Interviewer: This site mixes greasy patches with amides and charges, so a binder has to cover hydrocarbon without stranding polar groups. The target is a DUF2095 domain-containing protein from Thermoprotei, possibly just one domain of it.

The target sequence: MPDKVITTLLSDLEKLFRYALAHCEYVCPERRDPETCIIMSILSKKFGIKLPCEEDYGEFKRETFEKLIKEIEIRRGKKIDEVIRELEKNGYKSLQDQIDHNDAIFAVEVLRAYDKRKLLSEEKEKE

The starting minibinder, our first baseline: SEKIKRTLKKSPKLKEIYDEFIKVIEKFLGKGEKTDEVYSEFYDDLSKVQVKIGVFIVEVEGVSPEMEEPYRLARSILRLINFFRSFAVYPLRQ

Here is the predicted structure of the unmutated complex.
Amino acid sequence: MPDKVITTLLSDLEKLFRYALAHCEYVCPERRDPETCIIMSILSKKFGIKLPCEEDYGEFKRETFEKLIKEIEIRRGKKIDEVIRELEKNGYKSLQDQIDHNDAIFAVEVLRAYDKRKLLSEEKEKE
Amino acid sequence: SEKIKRTLKKSPKLKEIYDEFIKVIEKFLGKGEKTDEVYSEFYDDLSKVQVKIGVFIVEVEGVSPEMEEPYRLARSILRLINFFRSFAVYPLRQ
């Protein structure tokens, strides 16, 4: 892609960030600012990326992260802990290495949080 | 912005994560030339905040009515992080 397209993207990224922070948490799609939404729509269409305020993200639940780990393990032929160790030791040879490393850490840490929450609940019920 | 400010007062932990998120964005925007290394760093920085916000979501989900707004803001921040990660990856794909 041309360098000027990248420069344009950075300007639009700043506008997108301001719009998203100001509106996405508290704005349903029908209440979006039309002017800012036009900018978001242009960026989404140009890069084929869904808007942050679209409802159809995957669900945030334990099973989502278990599936993410499984996908990484299948792709790399290794258990998730070994994937993390190797990527931290050897660094990244590709974009996929960078993506897999960050996604593995994210999934592992969220699942640990679910386990901790379950243990705290079980301790409270013993009373 | 006013809503965000009020919500962050309810959770000092969420405010800490939010401030880190803003610093990641400001660091990226403050770089003059956006090289592949800058985009890669942005992706990694976003992913570190992603972990923190994901853990926060699990910790506060369904805990109490007063934490519903922090929960919803955290979910919205996560959506923004995922969108910005996708945006950062685009120049790196060559």
């Amino acid at each position: 892609m041309p360098d000027k397209v990248i420069t344009t993207l950075l300007s639009d990224l700043e506008k997108l960030f301001r719009y998203a922070l100001a509106h996405c948490e508290y704005v349903c799609p029908e209440r979006r600012d039309p002017e800012t939404c036009i900018i978001m729509s242009i960026l989404s269409k140009k890069f084929g990326i869904k808007l942050p305020c679209e409802e159809d993200y995957g669900e945030f639940k334990r099973e989502t992260f278990e599936k993410l780990i499984k996908e990484i393990e299948i792709r790399r032929g290794k258990k998730i802990d070994e994937v993390i160790r190797e990527l931290e030791k050897n660094g990244y040879k590709s974009l996929q290495d960078q993506i897999d490393h960050n996604d593995a850490i994210f999934a592992v840490e969220v699942l640990r949080a679910y386990d901790k929450r379950k243990l705290l609940s079980e301790e409270k019920e013993k009373e | 912005s006013e809503k965000i400010k009020r919500t962050l007062k309810k959770s000092p932990k969420l405010k800490e994560i939010y401030d880190e998120f803003i610093k990641v964005i400001e660091k990226f925007l403050g770089k003059g030339e956006k090289t592949d290394e800058v985009y890669s760093e942005f992706y990694d920085d976003l992913s570190k905040v992603q972990v923190k916000i994901g853990v926060f979501i699990v910790e506060v989900e369904g805990v109490s009515p007063e934490m519903e707004e922090p929960y919803r803001l955290a979910r919205s921040i996560l959506r923004l992080i995922n969108f910005f990660r996708s945006f950062a990856v685009y120049p790196l794909r060559q």

Designer: Every structure and binding effect here comes from prediction, with no laboratory measurement behind it. Swaps are always in the binder, and the residues they contact are the target's.

Interviewer: The binder's Q50, in helix 3, rests on target F106. In helix 4, E69 grazes Y26 and L73 lies against E25. Would Q50L, E69A and L73H hurt how it sticks?

Designer: Yes, they're predicted to hurt. L50 keeps F106, A69 has no stable partner, and H73 moves to L21. The binder shifts and its L78 leaves target F60, which may matter, but no single swap can be blamed.

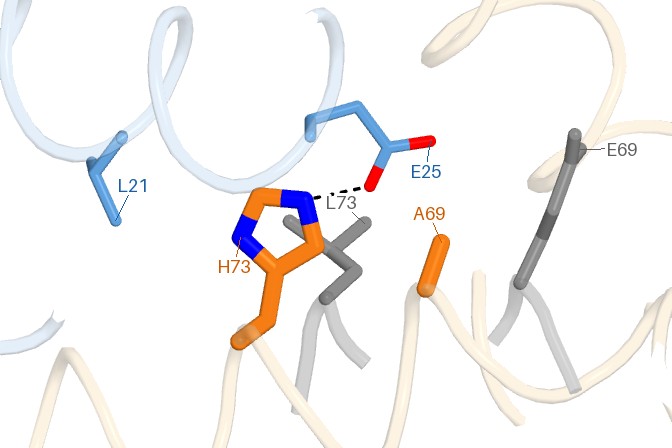
L73H and E69A near target L21 and E25, with old side chains gray, new ones orange and target residues blue. Here and below, any dashes link polar atoms that lie close in one sampled model; only those that persist from model to model count as bonds in the text.

Interviewer: The binder's S1 has no lasting contact. In helix 3, D44 hydrogen-bonds to target Q98 and N102, and I57 touches F60. What happens with S1E, D44P and I57M?

Designer: Binding probably deteriorates sharply. M57 keeps F60, but E1 and P44 hold nothing, and the pose moves. Proline lacks a backbone NH and may distort helix 3, though it isn't tested alone.

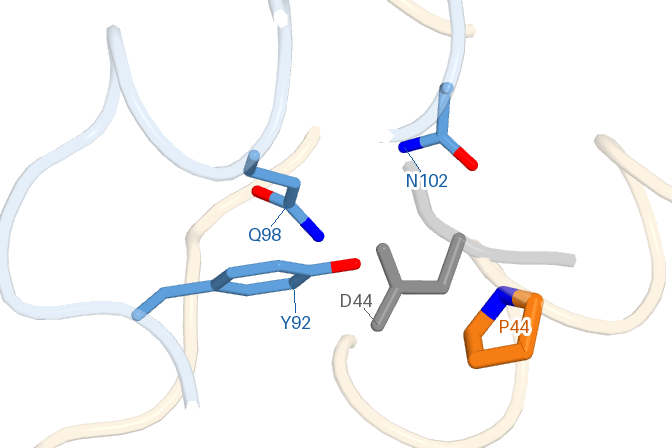
D44P beside target Y92, Q98 and N102.

Interviewer: Binder Y18, in helix 2, skims target L21. Would ordering Y18Q, with D44I and I57V at those same helix 3 sites, give me a better binder?

Designer: No, a far worse one is predicted. The mutant can't be placed reliably, so there are no contacts to explain the loss.

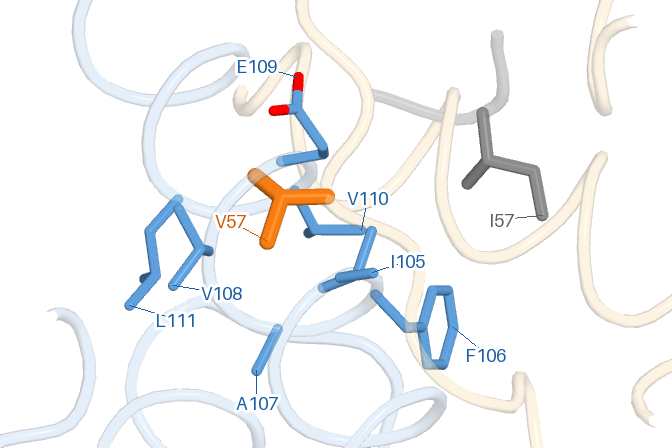
I57V, overlaid on the earlier pose, with target I105 through L111.

Interviewer: Binder K3, in helix 1, touches target Y26. V58, in helix 3, sits among F60, A113, Y114 and R117, and L80, in helix 4, covers A20 and L21. What's the likely effect of K3I, V58F and L80P?

Designer: Likely a loss in binding. I3 and P80 find no partners, and F58 reaches F65 and V110 but gives up A113 and R117 as the binder shifts. Either the bulky ring or the helical proline could be responsible.

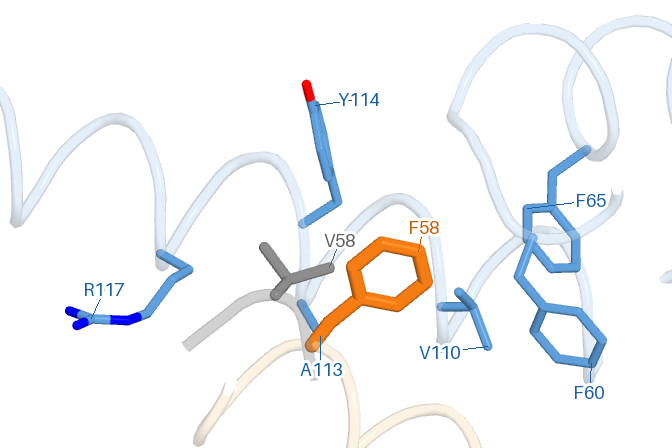
V58F among target F60, F65, V110, A113, Y114 and R117.

Interviewer: Binder F87, in helix 4, nestles against target L9, L13 and F47. Would F87K hurt?

Designer: No, likely no real effect. K87 forms a salt bridge with target E55, perhaps offsetting the lost hydrophobic contact. The baseline stays.

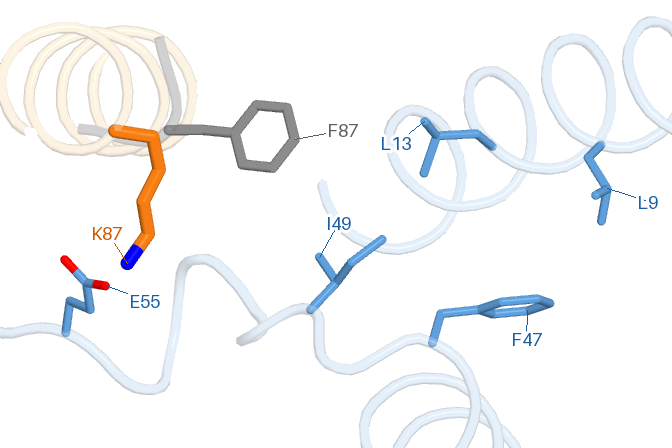
F87K with target L9, L13, F47, I49 and E55.

Interviewer: Binder S40, in helix 3, hydrogen-bonds to target Q98. In helix 4, R79 touches Y57 and L92 touches L95. What happens with S40T, R79M and L92A?

Designer: Binding probably stays level. T40 keeps the backbone bond to Q98, M79 comes free, and A92 only brushes L95. The binder's V89 now meets L95, possibly compensating.

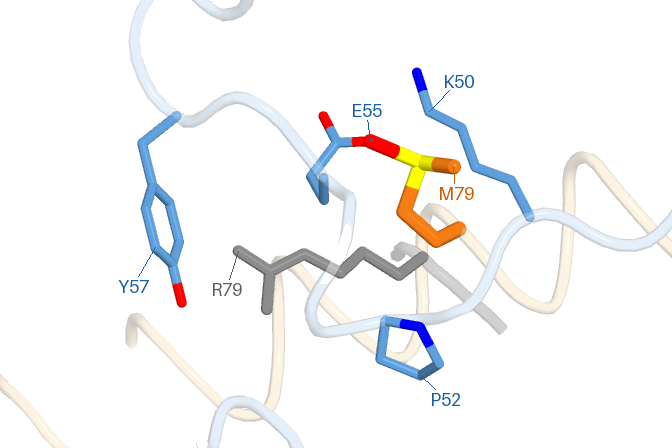
R79M near target K50, P52, E55 and Y57.

Interviewer: Binder D44 bonds to target Q98 and N102, loop residue E61 pairs with R117, and S76, in helix 4, grazes C24 and E25. Would ordering D44N, E61Q and S76H give me a better binder?

Designer: Yes, a better binder is predicted, and all three enter the baseline. N44 keeps its hydrogen bonds, and H76 touches V27. Q61 trades the salt bridge for hydrogen bonds to Y114 and the F60 backbone, plus a backbone-mediated bond with R117. An amide can donate as well as accept, which may suit this niche, but the credit belongs to the set.

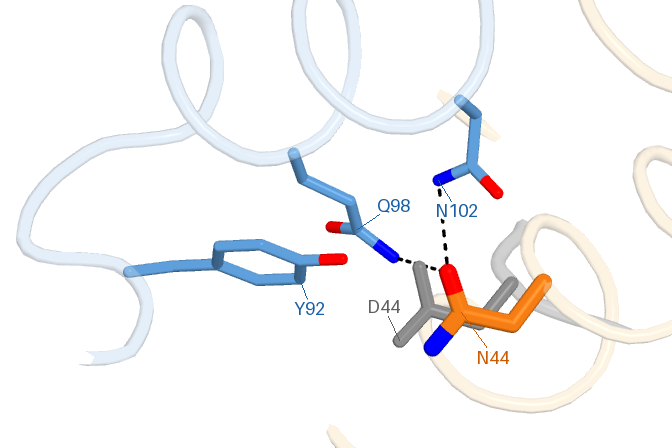
D44N beside target Y92, Q98 and N102.

Interviewer: Binder K34, in a loop, leans on target L10. What's the likely effect of K34N?

Designer: Likely no real change. N34 touches both I6 and L10, so lysine's length and charge seem dispensable.

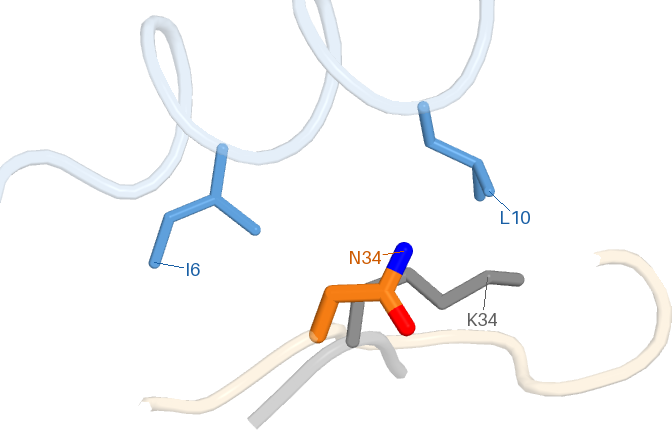
K34N with target I6 and L10.

Interviewer: Binder N82, in helix 4, lies against target Y57 and hydrogen-bonds to it. Would N82L hurt?

Designer: No, little effect is expected. L82 spreads over E55, D56 and Y57, while the binder's Q50 takes up a hydrogen bond to Y57. The original bond appears dispensable.

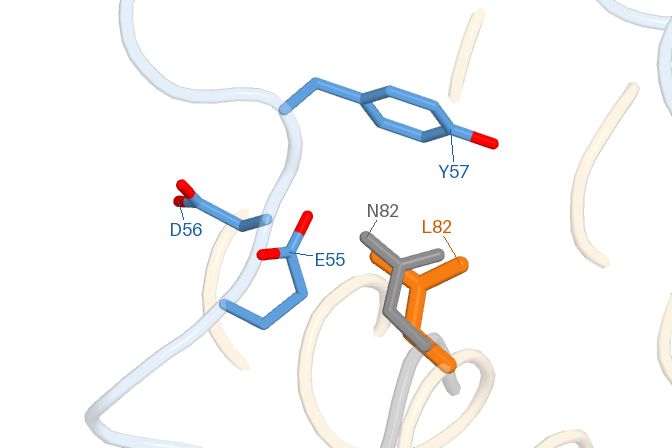
N82L with target E55, D56 and Y57.

Interviewer: Along binder helix 3, Y43 covers target Q98, I99 and N102, V51 meets F106 and E109, and I57 meets F60. What happens with Y43H, V51N and I57L?

Designer: Binding probably stays level. H43 keeps its neighbours and adds a hydrogen bond to N102, L57 keeps F60, and N51 only skims I105 and F106. Gains and losses may cancel.

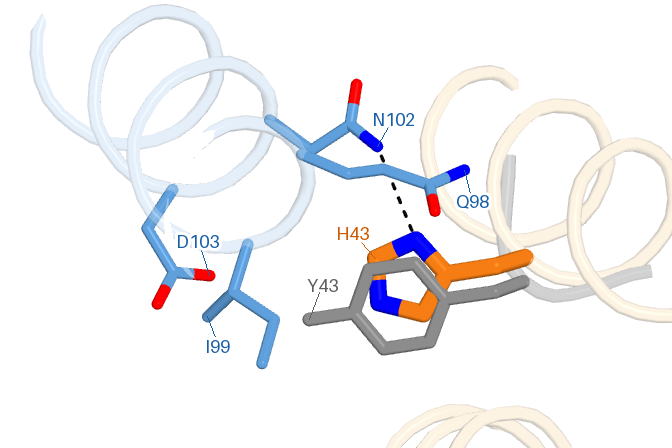
Y43H with target Q98, I99, N102 and D103.

Interviewer: Binder N44 bonds to target Q98 and N102. Would ordering N44L give me a better binder?

Designer: No, probably an equivalent one. L44 merely brushes N102, so those hydrogen bonds look optional here. Exposed polar groups can bond to water anyway, which may make them cheap to lose.

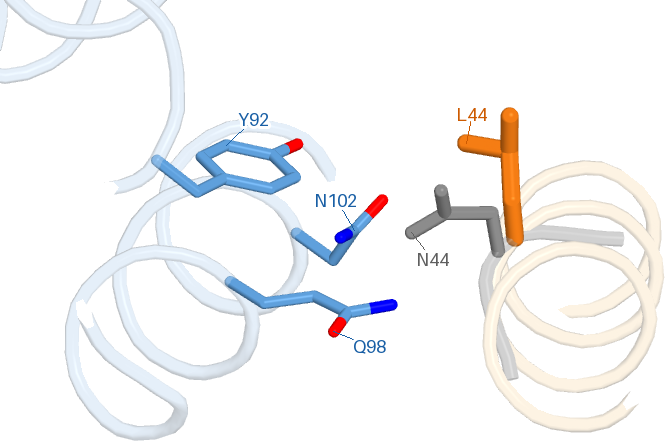
N44L beside target Y92, Q98 and N102.

Interviewer: Binder K34 touches target L10, Y39 in helix 3 grazes L10 and L13, and F87 now contacts L13, F17, F47 and I49. What's the likely effect of K34L, Y39M and F87M?

Designer: Likely no real change. L34 adds L9, M39 holds nothing, and M87 keeps all but F17. This greasy patch seems undemanding about side chains.

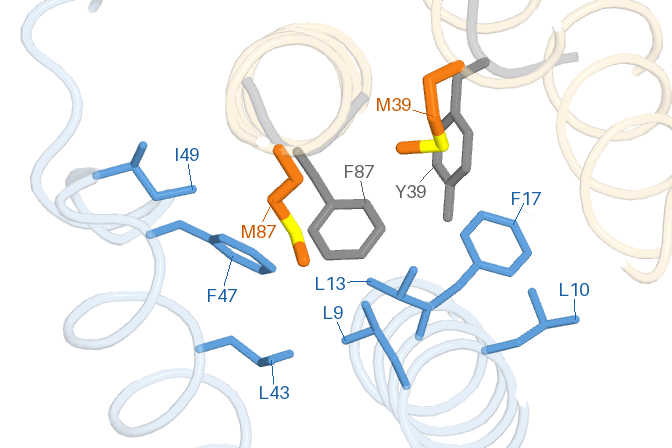
F87M and Y39M near target L9, L10, L13, F17, F47 and I49.

Interviewer: Back at binder N82, with its hydrogen bond to target Y57, would N82W hurt?

Designer: No, likely no real effect. W82 rests on Y57 without the bond. As with leucine, simple contact seems to do about as well.

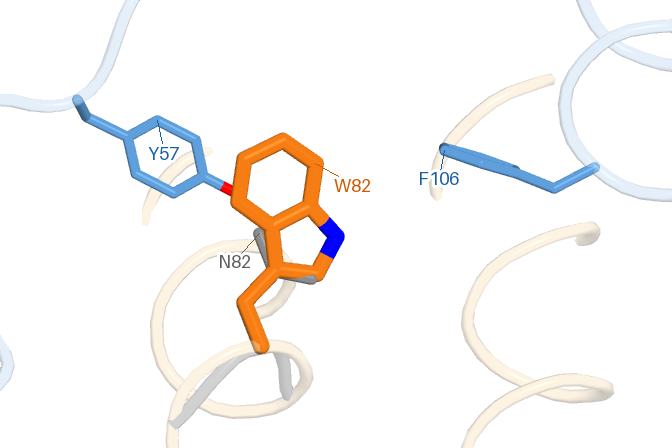
N82W with target Y57 and F106.

Interviewer: Binder L80 now sits against target A20, C24 and P52. What happens with L80K?

Designer: Binding probably improves, and K80 joins the baseline. The lysine only grazes E25. The binder repositions, with its F28 and L29 leaving target F17. Charge may discourage the old greasy contact and favor another placement, but the contacts themselves don't explain the gain.

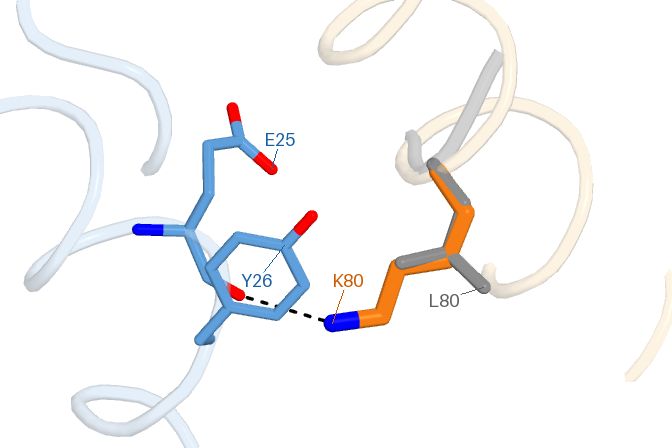
L80K near target E25 and Y26, with the old binder overlaid on the new pose.

Interviewer: Binder V58 contacts target F60, A113 and Y114, with a backbone bond to R117. Would ordering V58F alone give me a better binder?

Designer: No, a worse one is predicted. F58 reaches K61, F65 and V110 but leaves A113, and the binder's Q61 loses its bond to target Y114. The ring is probably too big for this niche, which fits the earlier mutant carrying it.

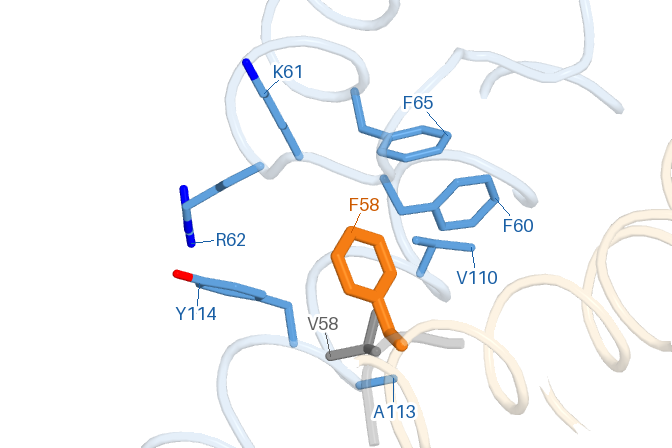
V58F among target F60, K61, F65, V110, A113 and Y114.

Interviewer: Binder T7, in helix 1, and P70, in helix 4, have no lasting contacts, while Y43 covers target Q98, I99 and N102. What's the likely effect of T7I, Y43F and P70A?

Designer: Likely no real change. I7 and A70 stay uninvolved, and F43 keeps the same partners. Together with the histidine mutant, that suggests the hydroxyl is unnecessary.

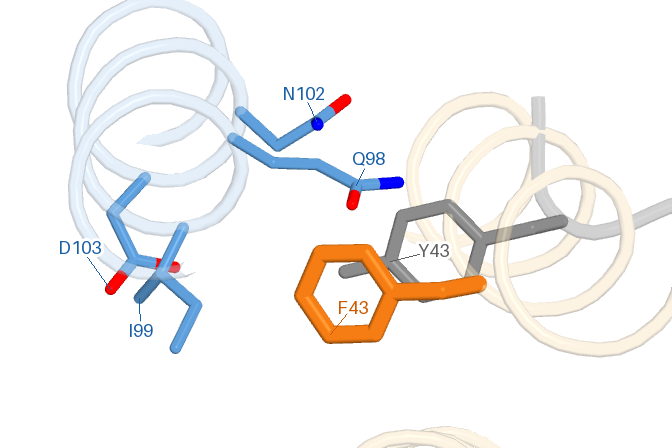
Y43F with target Q98, I99, N102 and D103.

Interviewer: In binder helix 4, R79 now forms a salt bridge with target D56, K80 grazes E25, and F83 lies against E25. Would R79L, K80Y and F83Y hurt?

Designer: Yes, they're predicted to hurt. The pose shifts, putting L79 on Y57, Y80 on A20 and P52, and Y83 on L16, I49 and K50. That resembles the earlier placement, so the set may undo what lysine achieved, besides removing the salt bridge.

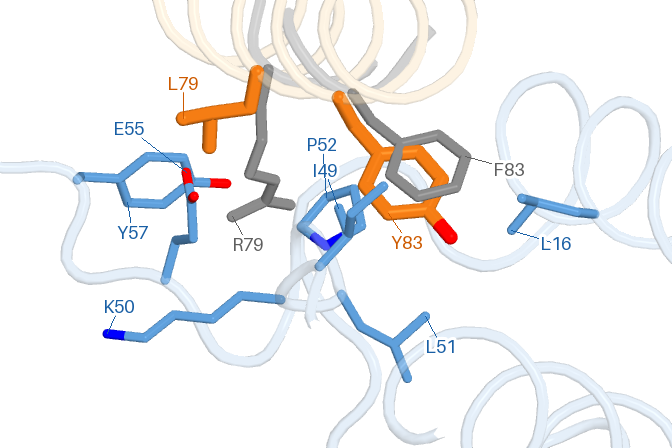
F83Y and R79L near target L16, I49, K50, P52 and Y57, with the old binder overlaid on the new pose.

Interviewer: Binder Y90, late in helix 4, now rests on target R18. What happens with Y90H?

Designer: Binding probably stays level. H90 touches R32 and P34 and hydrogen-bonds to the R32 backbone, apparently an even exchange.

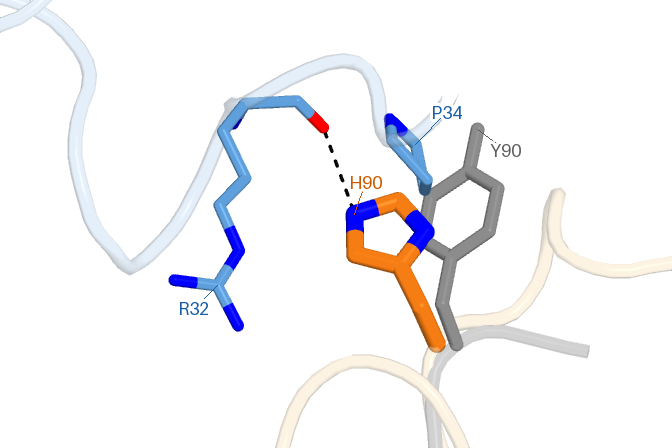
Y90H near target R32 and P34, with the old binder overlaid on the new pose.

Interviewer: Binder K80 has just that glancing contact with target E25. Would ordering K80H give me a better binder?

Designer: No, probably a worse one. H80 has no stable partner, and the pose moves. Histidine is mostly uncharged, so lysine's charge or flexibility may matter, though the contacts leave this unsettled.

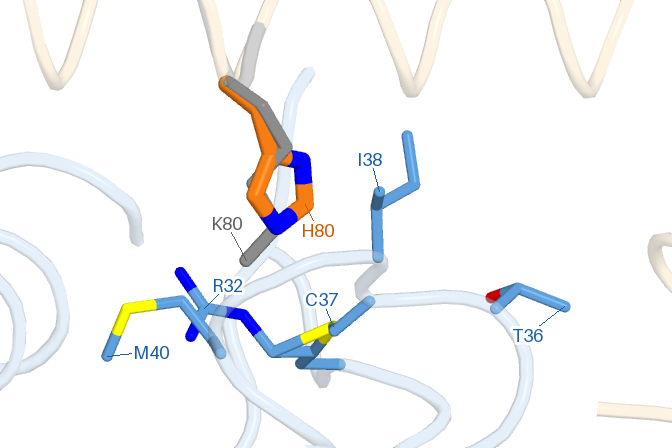
K80H with target R32, T36, C37, I38 and M40, with the old binder overlaid on the new pose.

Interviewer: Which design comes out best?

Designer: The one carrying D44N, E61Q, S76H and L80K. It is predicted to bind far better than the start, with a confidently modelled interface.

Its sequence: SEKIKRTLKKSPKLKEIYDEFIKVIEKFLGKGEKTDEVYSEFYNDLSKVQVKIGVFIVEVQGVSPEMEEPYRLARHILRKINFFRSFAVYPLRQ

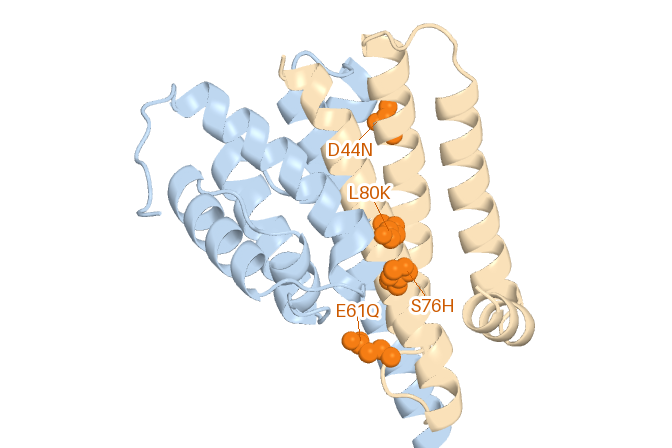
The final complex, with the target pale blue, the binder pale orange and changed side chains as orange spheres.

Interviewer: So what does this target want from a binder?

Designer: The predictions favor binder helix 3 lying along the target helix from Q98 to R117. The binder offers a ring at 43 over I99, Q50 and V51 against F106, and compact hydrophobic residues at 55, 57 and 58 around A113, F60 and Y114. Glutamine at 61 bonds into that niche, though it arrived with other swaps. Asparagine at 44 bonds to Q98 and N102, but leucine is tolerated.

From binder helix 4, R75 and L78 meet target F60, R79 and R85 pair with D56 and D103, and L92 and R93 cover L95. Position 80 favors lysine over leucine or histidine, while 34, 82, 87 and 90 look permissive.

The predictions argue against phenylalanine at 58 and, less cleanly, against proline within these helices or a return to greasy contacts around position 80. Extra contacts alone don't bring better predicted binding.